The target is an ABM domain-containing protein from an Actinomycetes bacterium.

Target sequence: MTYAYVQDVAAGWEAYERVAAALGEETPDGLIVHAAGPTGGGFRIVEVWESEASWERFREERLRPAVRAVAGDAPAQEPVFESLAVKHVIRA

Starting nanobody, numbered sequentially along its chain: EVQLVESGGGVVQPGGSLRLSCAASGSISSITALAWYRQAPGKQRELVALIFSDGDTYSADSVKGRFTISRVNAKDTVYLQMNSLRPEDTALYYCYMYKPVDDGVLRYWGQGTLVTVSS

This is the structural model for those sequences.
């Protein structure tokens, strides 16, 4: 089942860029859309995945190491997730 | 436009050392991150070590204590000191640069330098 969420992070855009640098540019298997940008309170990420399982694999295999590269073992600020029960996807 | 040229790869025995160099054709002083990645045949490319503009560094658990990333901004060069090499370190090693710009980011990869660790 298609998996989508919005994440708001109360940190500066530089923090997004440091994690993006650590991830490299290889598109993860199962990613449909990634969009991100600064907001008045930090930055926001919008993602759509082919499945929650594909997102969980990316999170464990690539995202957690990249976050560790940026922040070490220190606790990151707790992200705010809002998931979407996806009923319809149109791809360009 | 920045070009990255890796050098220093070669064939070495287990337990040996190599120092990889990555020369950039432009200034590295404003770069968010510089890194070394590696790719063994049939495997996905993986992050080996990373250095940020403020000097913070990271090394993957598989190489921690054995590999050290450093940079010399005056030479526009990034290094990877590789000690206590093991056969599983055999891979093509890539230099990587992440450069933020006004309307996005620029990512640069070198062509790679081969490291082979075999007895």
């Amino acid at each position: 089942m298609t998996y989508a969420y919005v994440q708001d992070v109360a940190a500066g855009w530089e923090a997004y860029e440091r994690v993006a640098a650590a991830l490299g540019e290889e598109t993860p298997d199962g990613l449909i859309v990634h969009a991100a940008g600064p907001t008045g309170g930090g930055f926001r990420i919008v993602e759509v995945w082919e499945s929650e399982a594909s997102w969980e694999r990316f999170r464990e295999e690539r995202l957690r190491p990249a976050v560790r590269a940026v922040a070490g073992d220190a606790p990151a600020q707790e992200p705010v997730f809002e998931s979407l029960a996806v009923k319809h996807v149109i791809r360009a | 436009e920045v070009q990255l040229v890796e050098s220093g790869g070669g064939v070495v025995q287990p337990g040996g050392s190599l120092r990889l160099s990555c020369a950039a054709s432009g200034s590295i002083s404003s770069i968010t991150a510089l890194a070394w990645y590696r790719q063994a045949p049939g495997k996905q490319r993986e992050l080996v070590a990373l250095i940020f503009s403020d000097g913070d560094t990271y090394s993957a658990d598989s190489v921690k204590g054995r590999f050290t990333i450093s940079r010399v901004n005056a030479k526009d060069t990034v290094y990877l000191q590789m000690n206590s090499l093991r056969p599983e370190d055999t891979a093509l090693y890539y230099c990587y640069m992440y450069k933020p710009v006004d309307d996005g980011v620029l990512r640069y990869w070198g062509q790679g330098t081969l490291v082979t660790v075999s007895s």

Every structure and outcome here comes from computation, not from experiment.

## Round 1: Across the three CDRs

Problem: In the binder, Thr32 grazes target Glu17, Tyr58 rests on target Ala69, Tyr96 hydrogen-bonds to the backbone of target Ala21, and Tyr98 lies against target Glu17, Ala20 and Ala21. Would the binder bind better or worse after T32S+Y58F+Y96H+Y98R?

Solution: Better, by prediction, and this variant becomes the reference, the design that further edits build on and are compared with. The binder shifts, and His96 now hydrogen-bonds to the target's loop residue Glu25 while Arg98 forms a salt bridge with it. In the binder's framework, Tyr37 gains a hydrogen bond to Glu25's backbone, though Trp109 loses its bond to that residue. Phe58 keeps the Ala69 contact, and Ser32 has no steady partner. Surrounding the glutamate probably helps, but no single edit can take the credit.

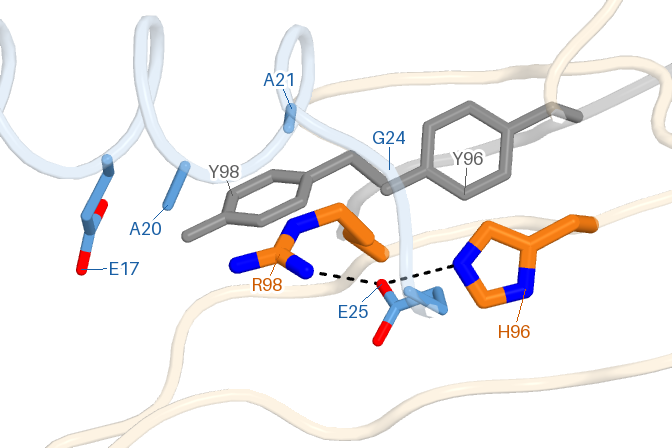
Y98R and Y96H near target Glu17, Ala21 and Glu25, with old side chains gray, new ones orange and target residues blue. In every panel, a dashed line is a polar contact in that particular model; only those that persist from model to model count as bonds in the text.

## Round 2: Leucine at 54

Problem: Binder Asp54, in CDR2, forms a salt bridge with Arg18 on a target helix. With D54L, is binding tightened or loosened?

Solution: Greatly loosened, by the look of the prediction, which no longer places the binder reliably. Leucine is close to aspartate in size but uncharged, so losing the charge pair is the likely cause.

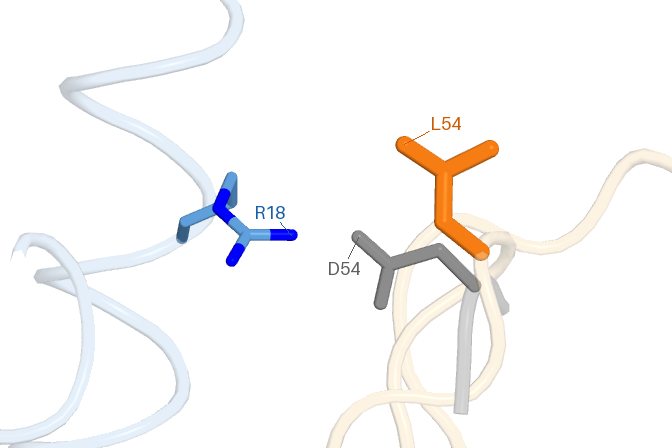
D54L beside target Arg18.

## Round 3: Tryptophan at 56

Problem: Binder Asp56, also in CDR2, makes a second salt bridge with target Arg18. Is it true, as a colleague thinks, that D56W binds more poorly than the reference?

Solution: Yes, weaker binding is predicted. Trp56 lies against target Arg18 and Val70, and binder Phe52 reaches target Glu17. The added packing apparently does not repay the loss of a polar partner for the arginine.

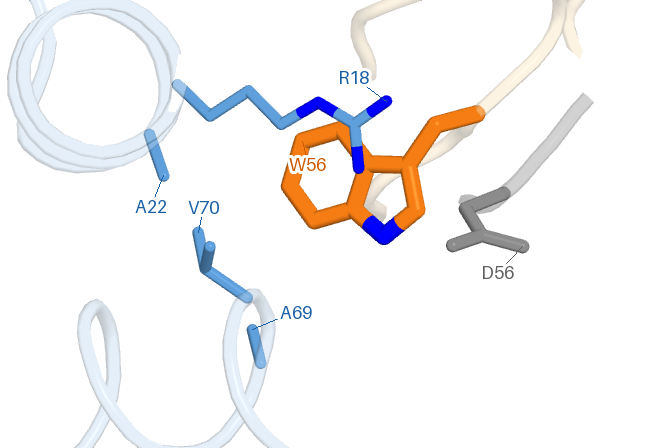
D56W with target Arg18, Ala22, Ala69 and Val70.

## Round 4: Tyrosine at 50

Problem: Leu50, in the binder's CDR2, sits against the target's helical Ala21 and Ala22. Will the target be bound less tightly after L50Y?

Solution: Yes, far less tightly in the model, with no dependable binding position. Alanines let a helix approach closely, which may leave no room for tyrosine's rigid ring.

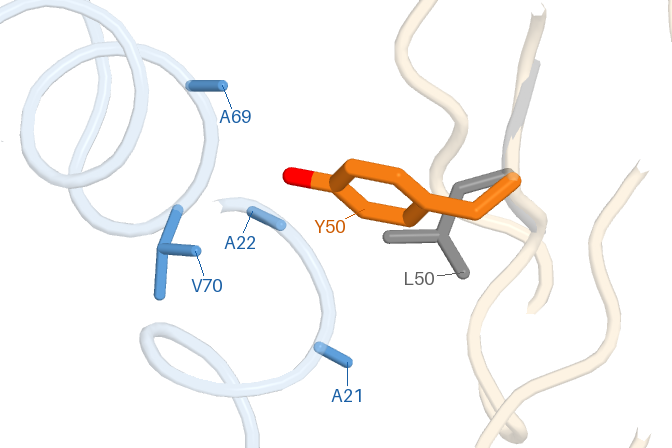
L50Y laid onto the reference pose, near target Ala21 and Ala22.

## Round 5: Positions 50, 56 and 100

Problem: Binder Leu50 covers target Ala21 and Ala22, Asp56 pairs with target Arg18, and Pro100 in CDR3 brushes target Glu17. Is L50M+D56E+P100K harmful or helpful?

Solution: Harmful to predicted binding. Lys100 gains a salt bridge with Glu17, and binder Phe58 reaches Ala22, but Met50 keeps only Ala21 and Glu56 scarcely meets Arg18. The losses seem to outweigh the gains. Notice that keeping a charge does not guarantee keeping its salt bridge.

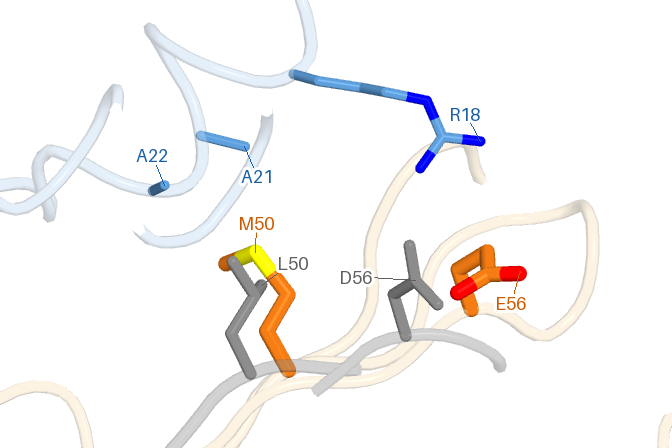
L50M and D56E with target Arg18, Ala21 and Ala22.

## Round 6: Along CDR2

Problem: Binder Phe52 leans on target Arg18 and Val70, Asp54 pairs with that arginine, and Phe58 covers target Ala69. Would binding be better or worse after F52M+D54L+F58R?

Solution: Much worse, the prediction says, and no convincing complex emerges. D54L does as much alone, so we learn little about removing the two rings.

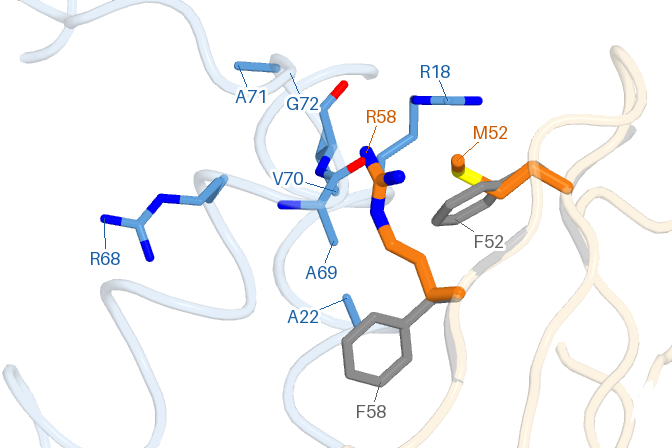
F52M and F58R laid onto the reference pose, near target Arg18, Arg68, Ala69 and Val70.

## Round 7: Leucine at 98

Problem: Arg98, in the binder's CDR3, lies along target Ala21 and pairs with target Glu25. Does R98L tighten or loosen binding?

Solution: It loosens modelled binding sharply, leaving the binder's placement uncertain. Leucine probably lacks the reach and polar tip this position needs, both of which arginine and the original tyrosine have.

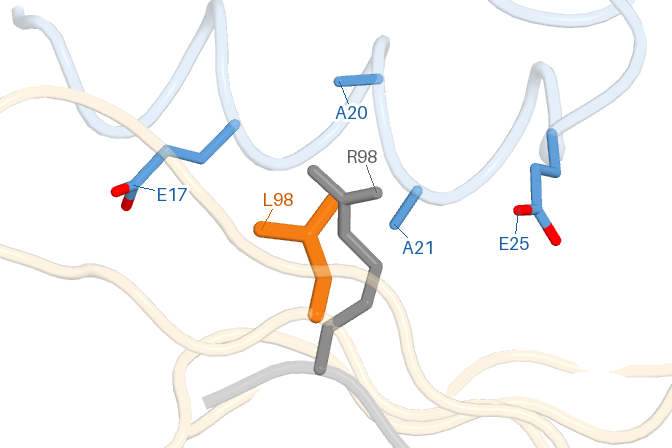
R98L with target Glu17, Ala20, Ala21 and Glu25.

## Round 8: Rearranging the rings

Problem: Binder Leu50 touches target Ala21 and Ala22, Phe52 touches target Arg18 and Val70, Phe58 touches target Ala69, and Gly104 in CDR3 skims target Glu17. A colleague expects L50F+F52I+F58Y+G104L to bind more poorly than the reference. Do you agree?

Solution: The prediction does, by a wide margin, and finds no reliable fit. A ring at 50 may crowd the helix, as suspected for L50Y, though the other edits could contribute.

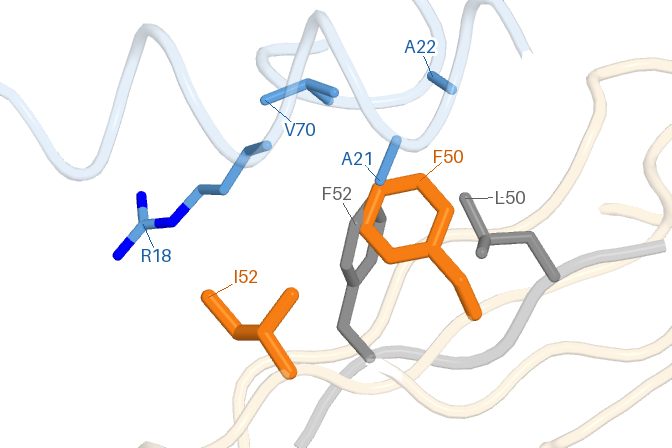
L50F and F52I with target Arg18, Ala21, Ala22 and Val70.

## Round 9: Tryptophan at 52

Problem: Binder Phe52 spans two target helices, touching Arg18 on one and Val70 on the other. Will the target be held less tightly after F52W?

Solution: No, more tightly by prediction, and F52W joins the reference. Trp52 keeps both contacts, adds target Ala22 and hydrogen-bonds to the backbone of Arg18. Binder Phe58 also gains Ala22. The indole likely fills the space more fully, and its NH supplies a donor that phenylalanine lacks.

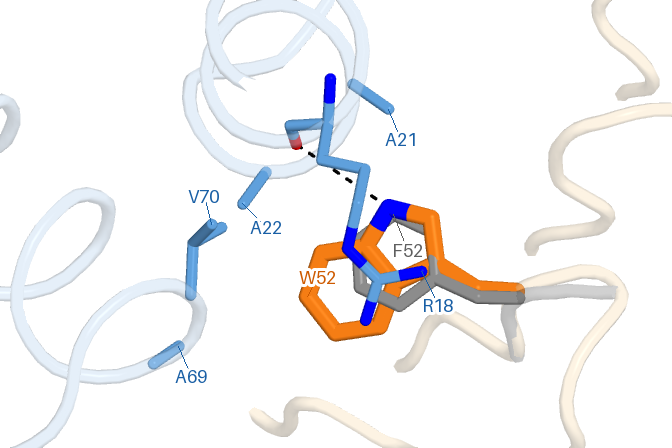
F52W among target Arg18, Ala22, Ala69 and Val70.

## Round 10: Threonine at 58

Problem: Phe58, in the binder's CDR2, now rests on target Ala22 and Ala69. Is F58T harmful or helpful?

Solution: Very harmful in the model, which cannot settle on a complex. Small, polar threonine presumably cannot cover the two methyl groups as a broad ring does.

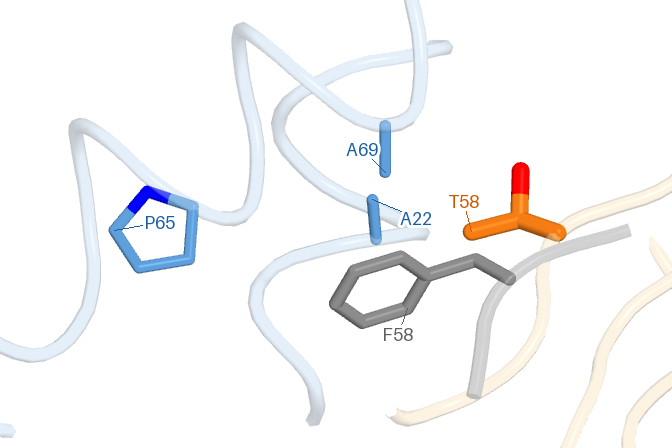
F58T with target Ala22, Pro65 and Ala69.

## Round 11: The charged residues

Problem: Binder Asp54 and Asp56 pair with target Arg18. In CDR3, Arg98 now pairs with target Glu17 and Glu25, and Arg107 with Glu25. Would the binder do better or worse after D54E+D56G+R98K+R107K?

Solution: Far worse, as computed, with no trustworthy pose. Three edits preserve charge, so side-chain length and shape may matter, but glycine could also make CDR2 too flexible.

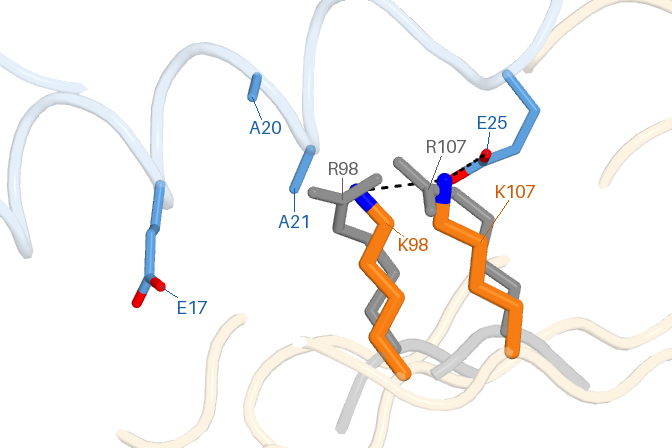
R98K and R107K near target Glu17 and Glu25.

## Round 12: Positions 54, 58 and 107

Problem: Binder Asp54 and Arg107 form salt bridges with target Arg18 and Glu25 respectively, while Phe58 covers target Ala22 and Ala69. With D54T+F58N+R107G, is binding tightened or loosened?

Solution: Loosened severely, it seems, and the predicted complex is ill defined. Removing two charge pairs and a ring plausibly weakens several anchors at once.

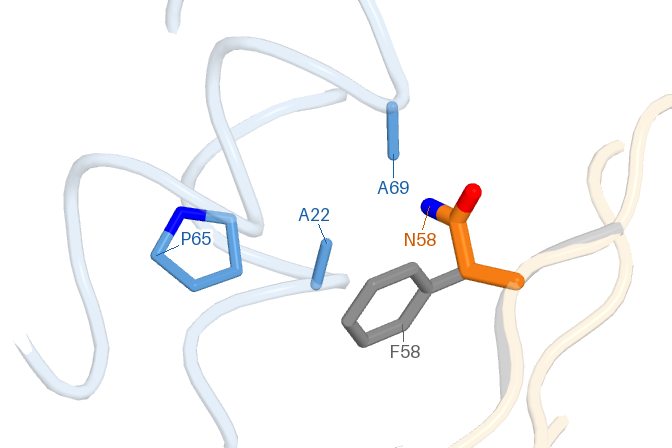
F58N laid onto the reference pose, beside target Ala22, Pro65 and Ala69.

## Round 13: Asparagine at 96

Problem: His96, in the binder's CDR3, presses against target Glu25 and hydrogen-bonds to it. Does H96N bind more poorly than the reference, as a colleague suspects?

Solution: Yes, much more poorly by prediction, with no secure placement. Asparagine can donate hydrogen bonds too, but may lack the reach and packing surface of histidine or the earlier tyrosine.

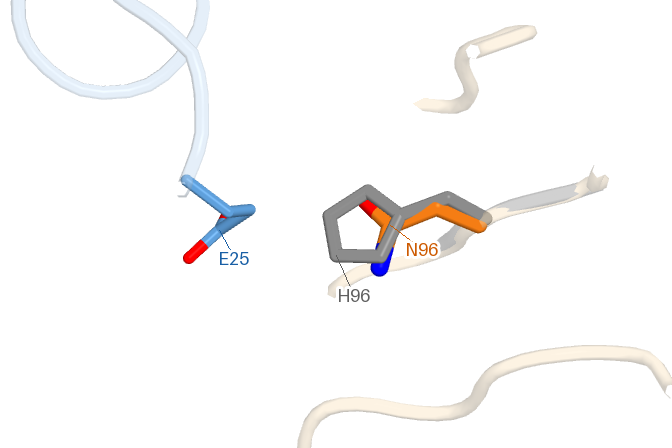
H96N laid onto the reference pose, beside target Glu25.

## Round 14: Positions 31, 56 and 107

Problem: Binder Ile31, in CDR1, has no steady target contact, while Asp56 pairs with target Arg18 and Arg107 with target Glu25. Will the target be bound less tightly after I31F+D56S+R107K?

Solution: No, tighter binding is predicted, and all three edits enter the reference. Ser56 trades the salt bridge for a hydrogen bond to Arg18, Lys107 keeps the packing and salt bridge with Glu25, and Phe31 finds no lasting partner. These contacts do not explain the gain, though they suggest that the charge at 56 is dispensable.

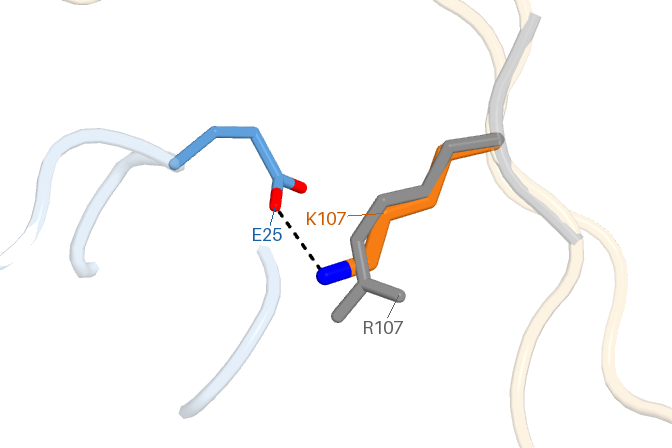
R107K beside target Glu25.

## Round 15: Positions 33, 54 and 58

Problem: Binder Ala33, in CDR1, grazes target Ala21, Asp54 pairs with target Arg18, and Phe58 now covers target Ala22, Pro65 and Ala69. Is A33F+D54I+F58L harmful or helpful?

Solution: Strongly harmful, according to a prediction that yields no credible pose. Isoleucine cannot pair with Arg18, which echoes D54L, though bulk at 33 or the missing ring at 58 may add to the damage.

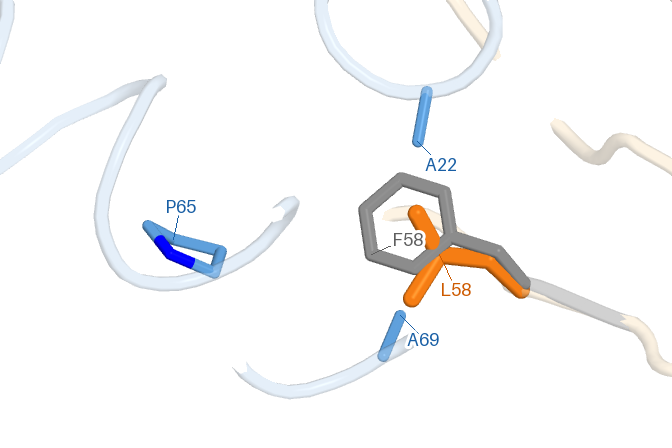
F58L laid onto the reference pose, facing target Ala22, Pro65 and Ala69.

## Round 16: Positions 52, 58 and 105

Problem: Binder Trp52 nestles among target Arg18, Ala22, Ala69 and Val70. Nearby, Phe58 shares both alanines and touches target Pro65, while Val105 in CDR3 brushes target Glu17. Would binding be better or worse after W52Q+F58I+V105K?

Solution: Far worse in the model, where the binder finds no definite seat. Losing both rings probably strips much of the nonpolar packing across the helices, although Lys105's part is unknown.

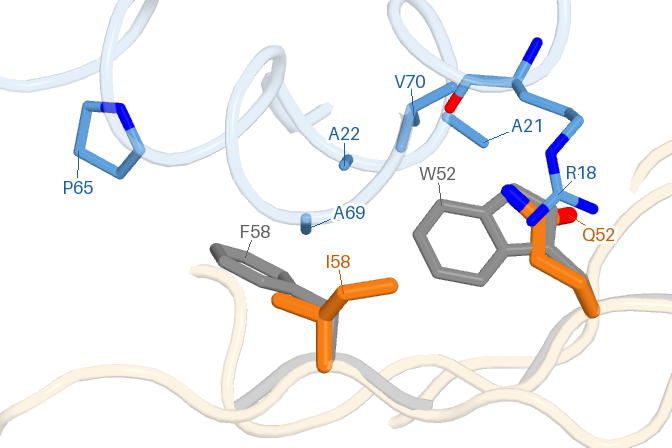
W52Q and F58I laid onto the reference pose, near target Arg18, Ala22, Ala69 and Val70.

## Round 17: Positions 33, 58 and 105

Problem: Binder Ala33 and Val105 only skim target Ala21 and Glu17 respectively, and Phe58 lies on target Ala22, Pro65 and Ala69. Does A33V+F58Q+V105I tighten or loosen binding?

Solution: It is expected to loosen binding greatly, and no clear pose remains. A polar amide on that nonpolar patch is the natural suspect, given F58T, but it is not tested alone.

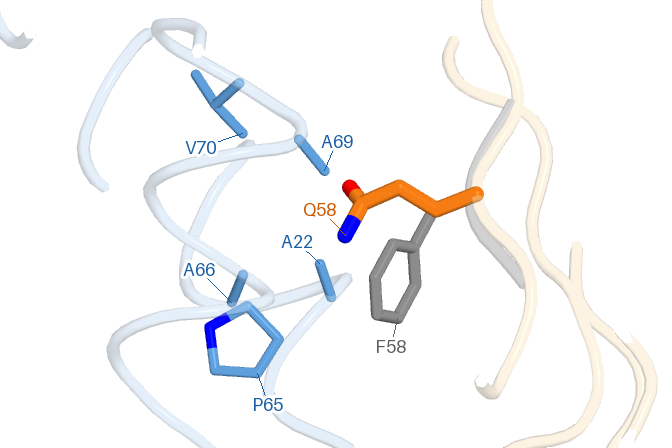
F58Q with target Ala22, Pro65, Ala66, Ala69 and Val70.

## Round 18: Revisiting 54, 58 and 107

Problem: Binder Asp54 and Lys107 pair with target Arg18 and Glu25 respectively, and Phe58 covers the target's alanine and proline patch. Is a colleague justified in thinking that D54I+F58V+K107N binds more poorly than the reference?

Solution: Yes, predicted binding falls steeply and the arrangement becomes doubtful. As in round 12, the combined loss of two salt bridges and an aromatic face is the likely reason.

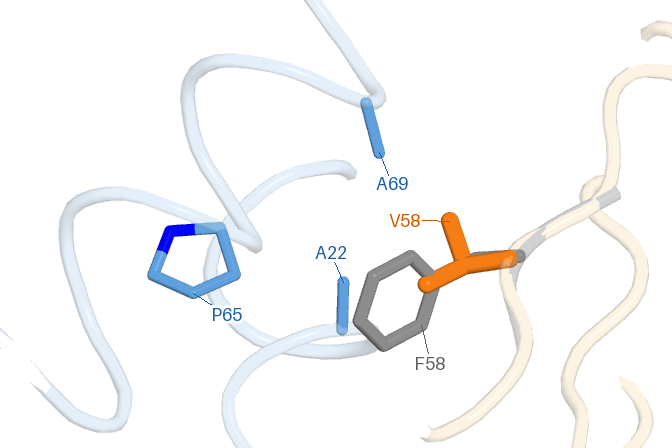
F58V facing target Ala22, Pro65 and Ala69.

## Round 19: Four positions in CDR2

Problem: Binder Leu50 touches target Ala21, Asp54 and Ser56 hold target Arg18, and Phe58 covers target Ala22, Pro65 and Ala69. Will the target be bound less tightly after L50M+D54G+S56G+F58D?

Solution: Yes, far less tightly as computed, with no dependable complex. The glycines offer Arg18 no side chains, and Asp58 would put a charge against nonpolar surface. Either could be enough.

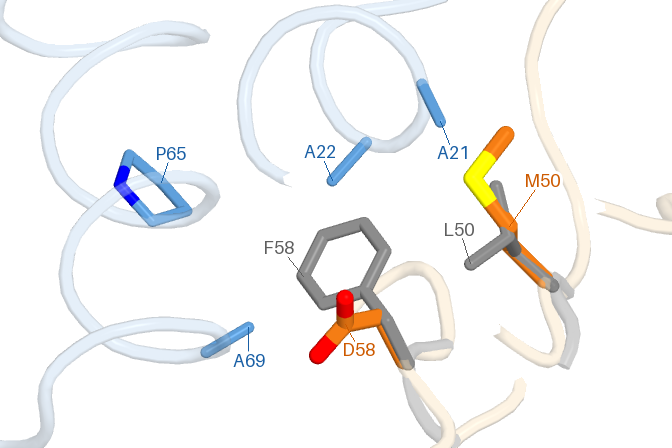
F58D and L50M laid onto the reference pose, near target Ala21, Ala22, Pro65 and Ala69.

## What the predictions favor

The best design is the reference from round 14, which carries I31F+T32S+F52W+D56S+Y58F+Y96H+Y98R+R107K and is predicted to bind far better than the start.

Final sequence: EVQLVESGGGVVQPGGSLRLSCAASGSISSFSALAWYRQAPGKQRELVALIWSDGSTFSADSVKGRFTISRVNAKDTVYLQMNSLRPEDTALYYCHMRKPVDDGVLKYWGQGTLVTVSS

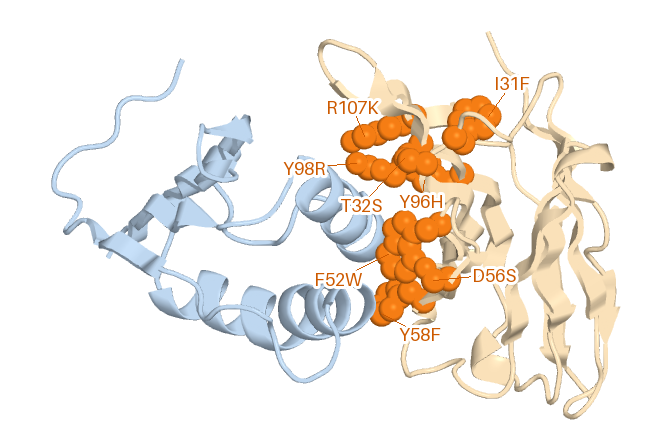
The whole final complex, with the target pale blue, the binder pale orange and side chains that differ from the start as orange spheres.

On the target's helices, the predictions favor broad aromatic side chains from the binder: tryptophan at 52, which also bonds to the backbone of target Arg18, and phenylalanine at 58, over target Ala22, Pro65 and Ala69. Leucine suits the close approach at 50. The side chain of target Arg18 is best served by aspartate at 54 and a small polar residue such as serine at 56.

Around target Glu25, they favor hydrogen-bond donors and positive charge: binder His96, Lys107 and Arg98, the last also pairing with target Glu17. The binder's framework supports this loop, with Tyr37 and Trp109 against Glu25 and Arg45 pairing with target Glu26.

The predictions argue against rings at 50 or 56, small or charged residues at 58, a shorter side chain at 96, and trading the charge at 54 or 98 for a nonpolar group. An extra contact elsewhere is unlikely to make up for disturbing these anchors.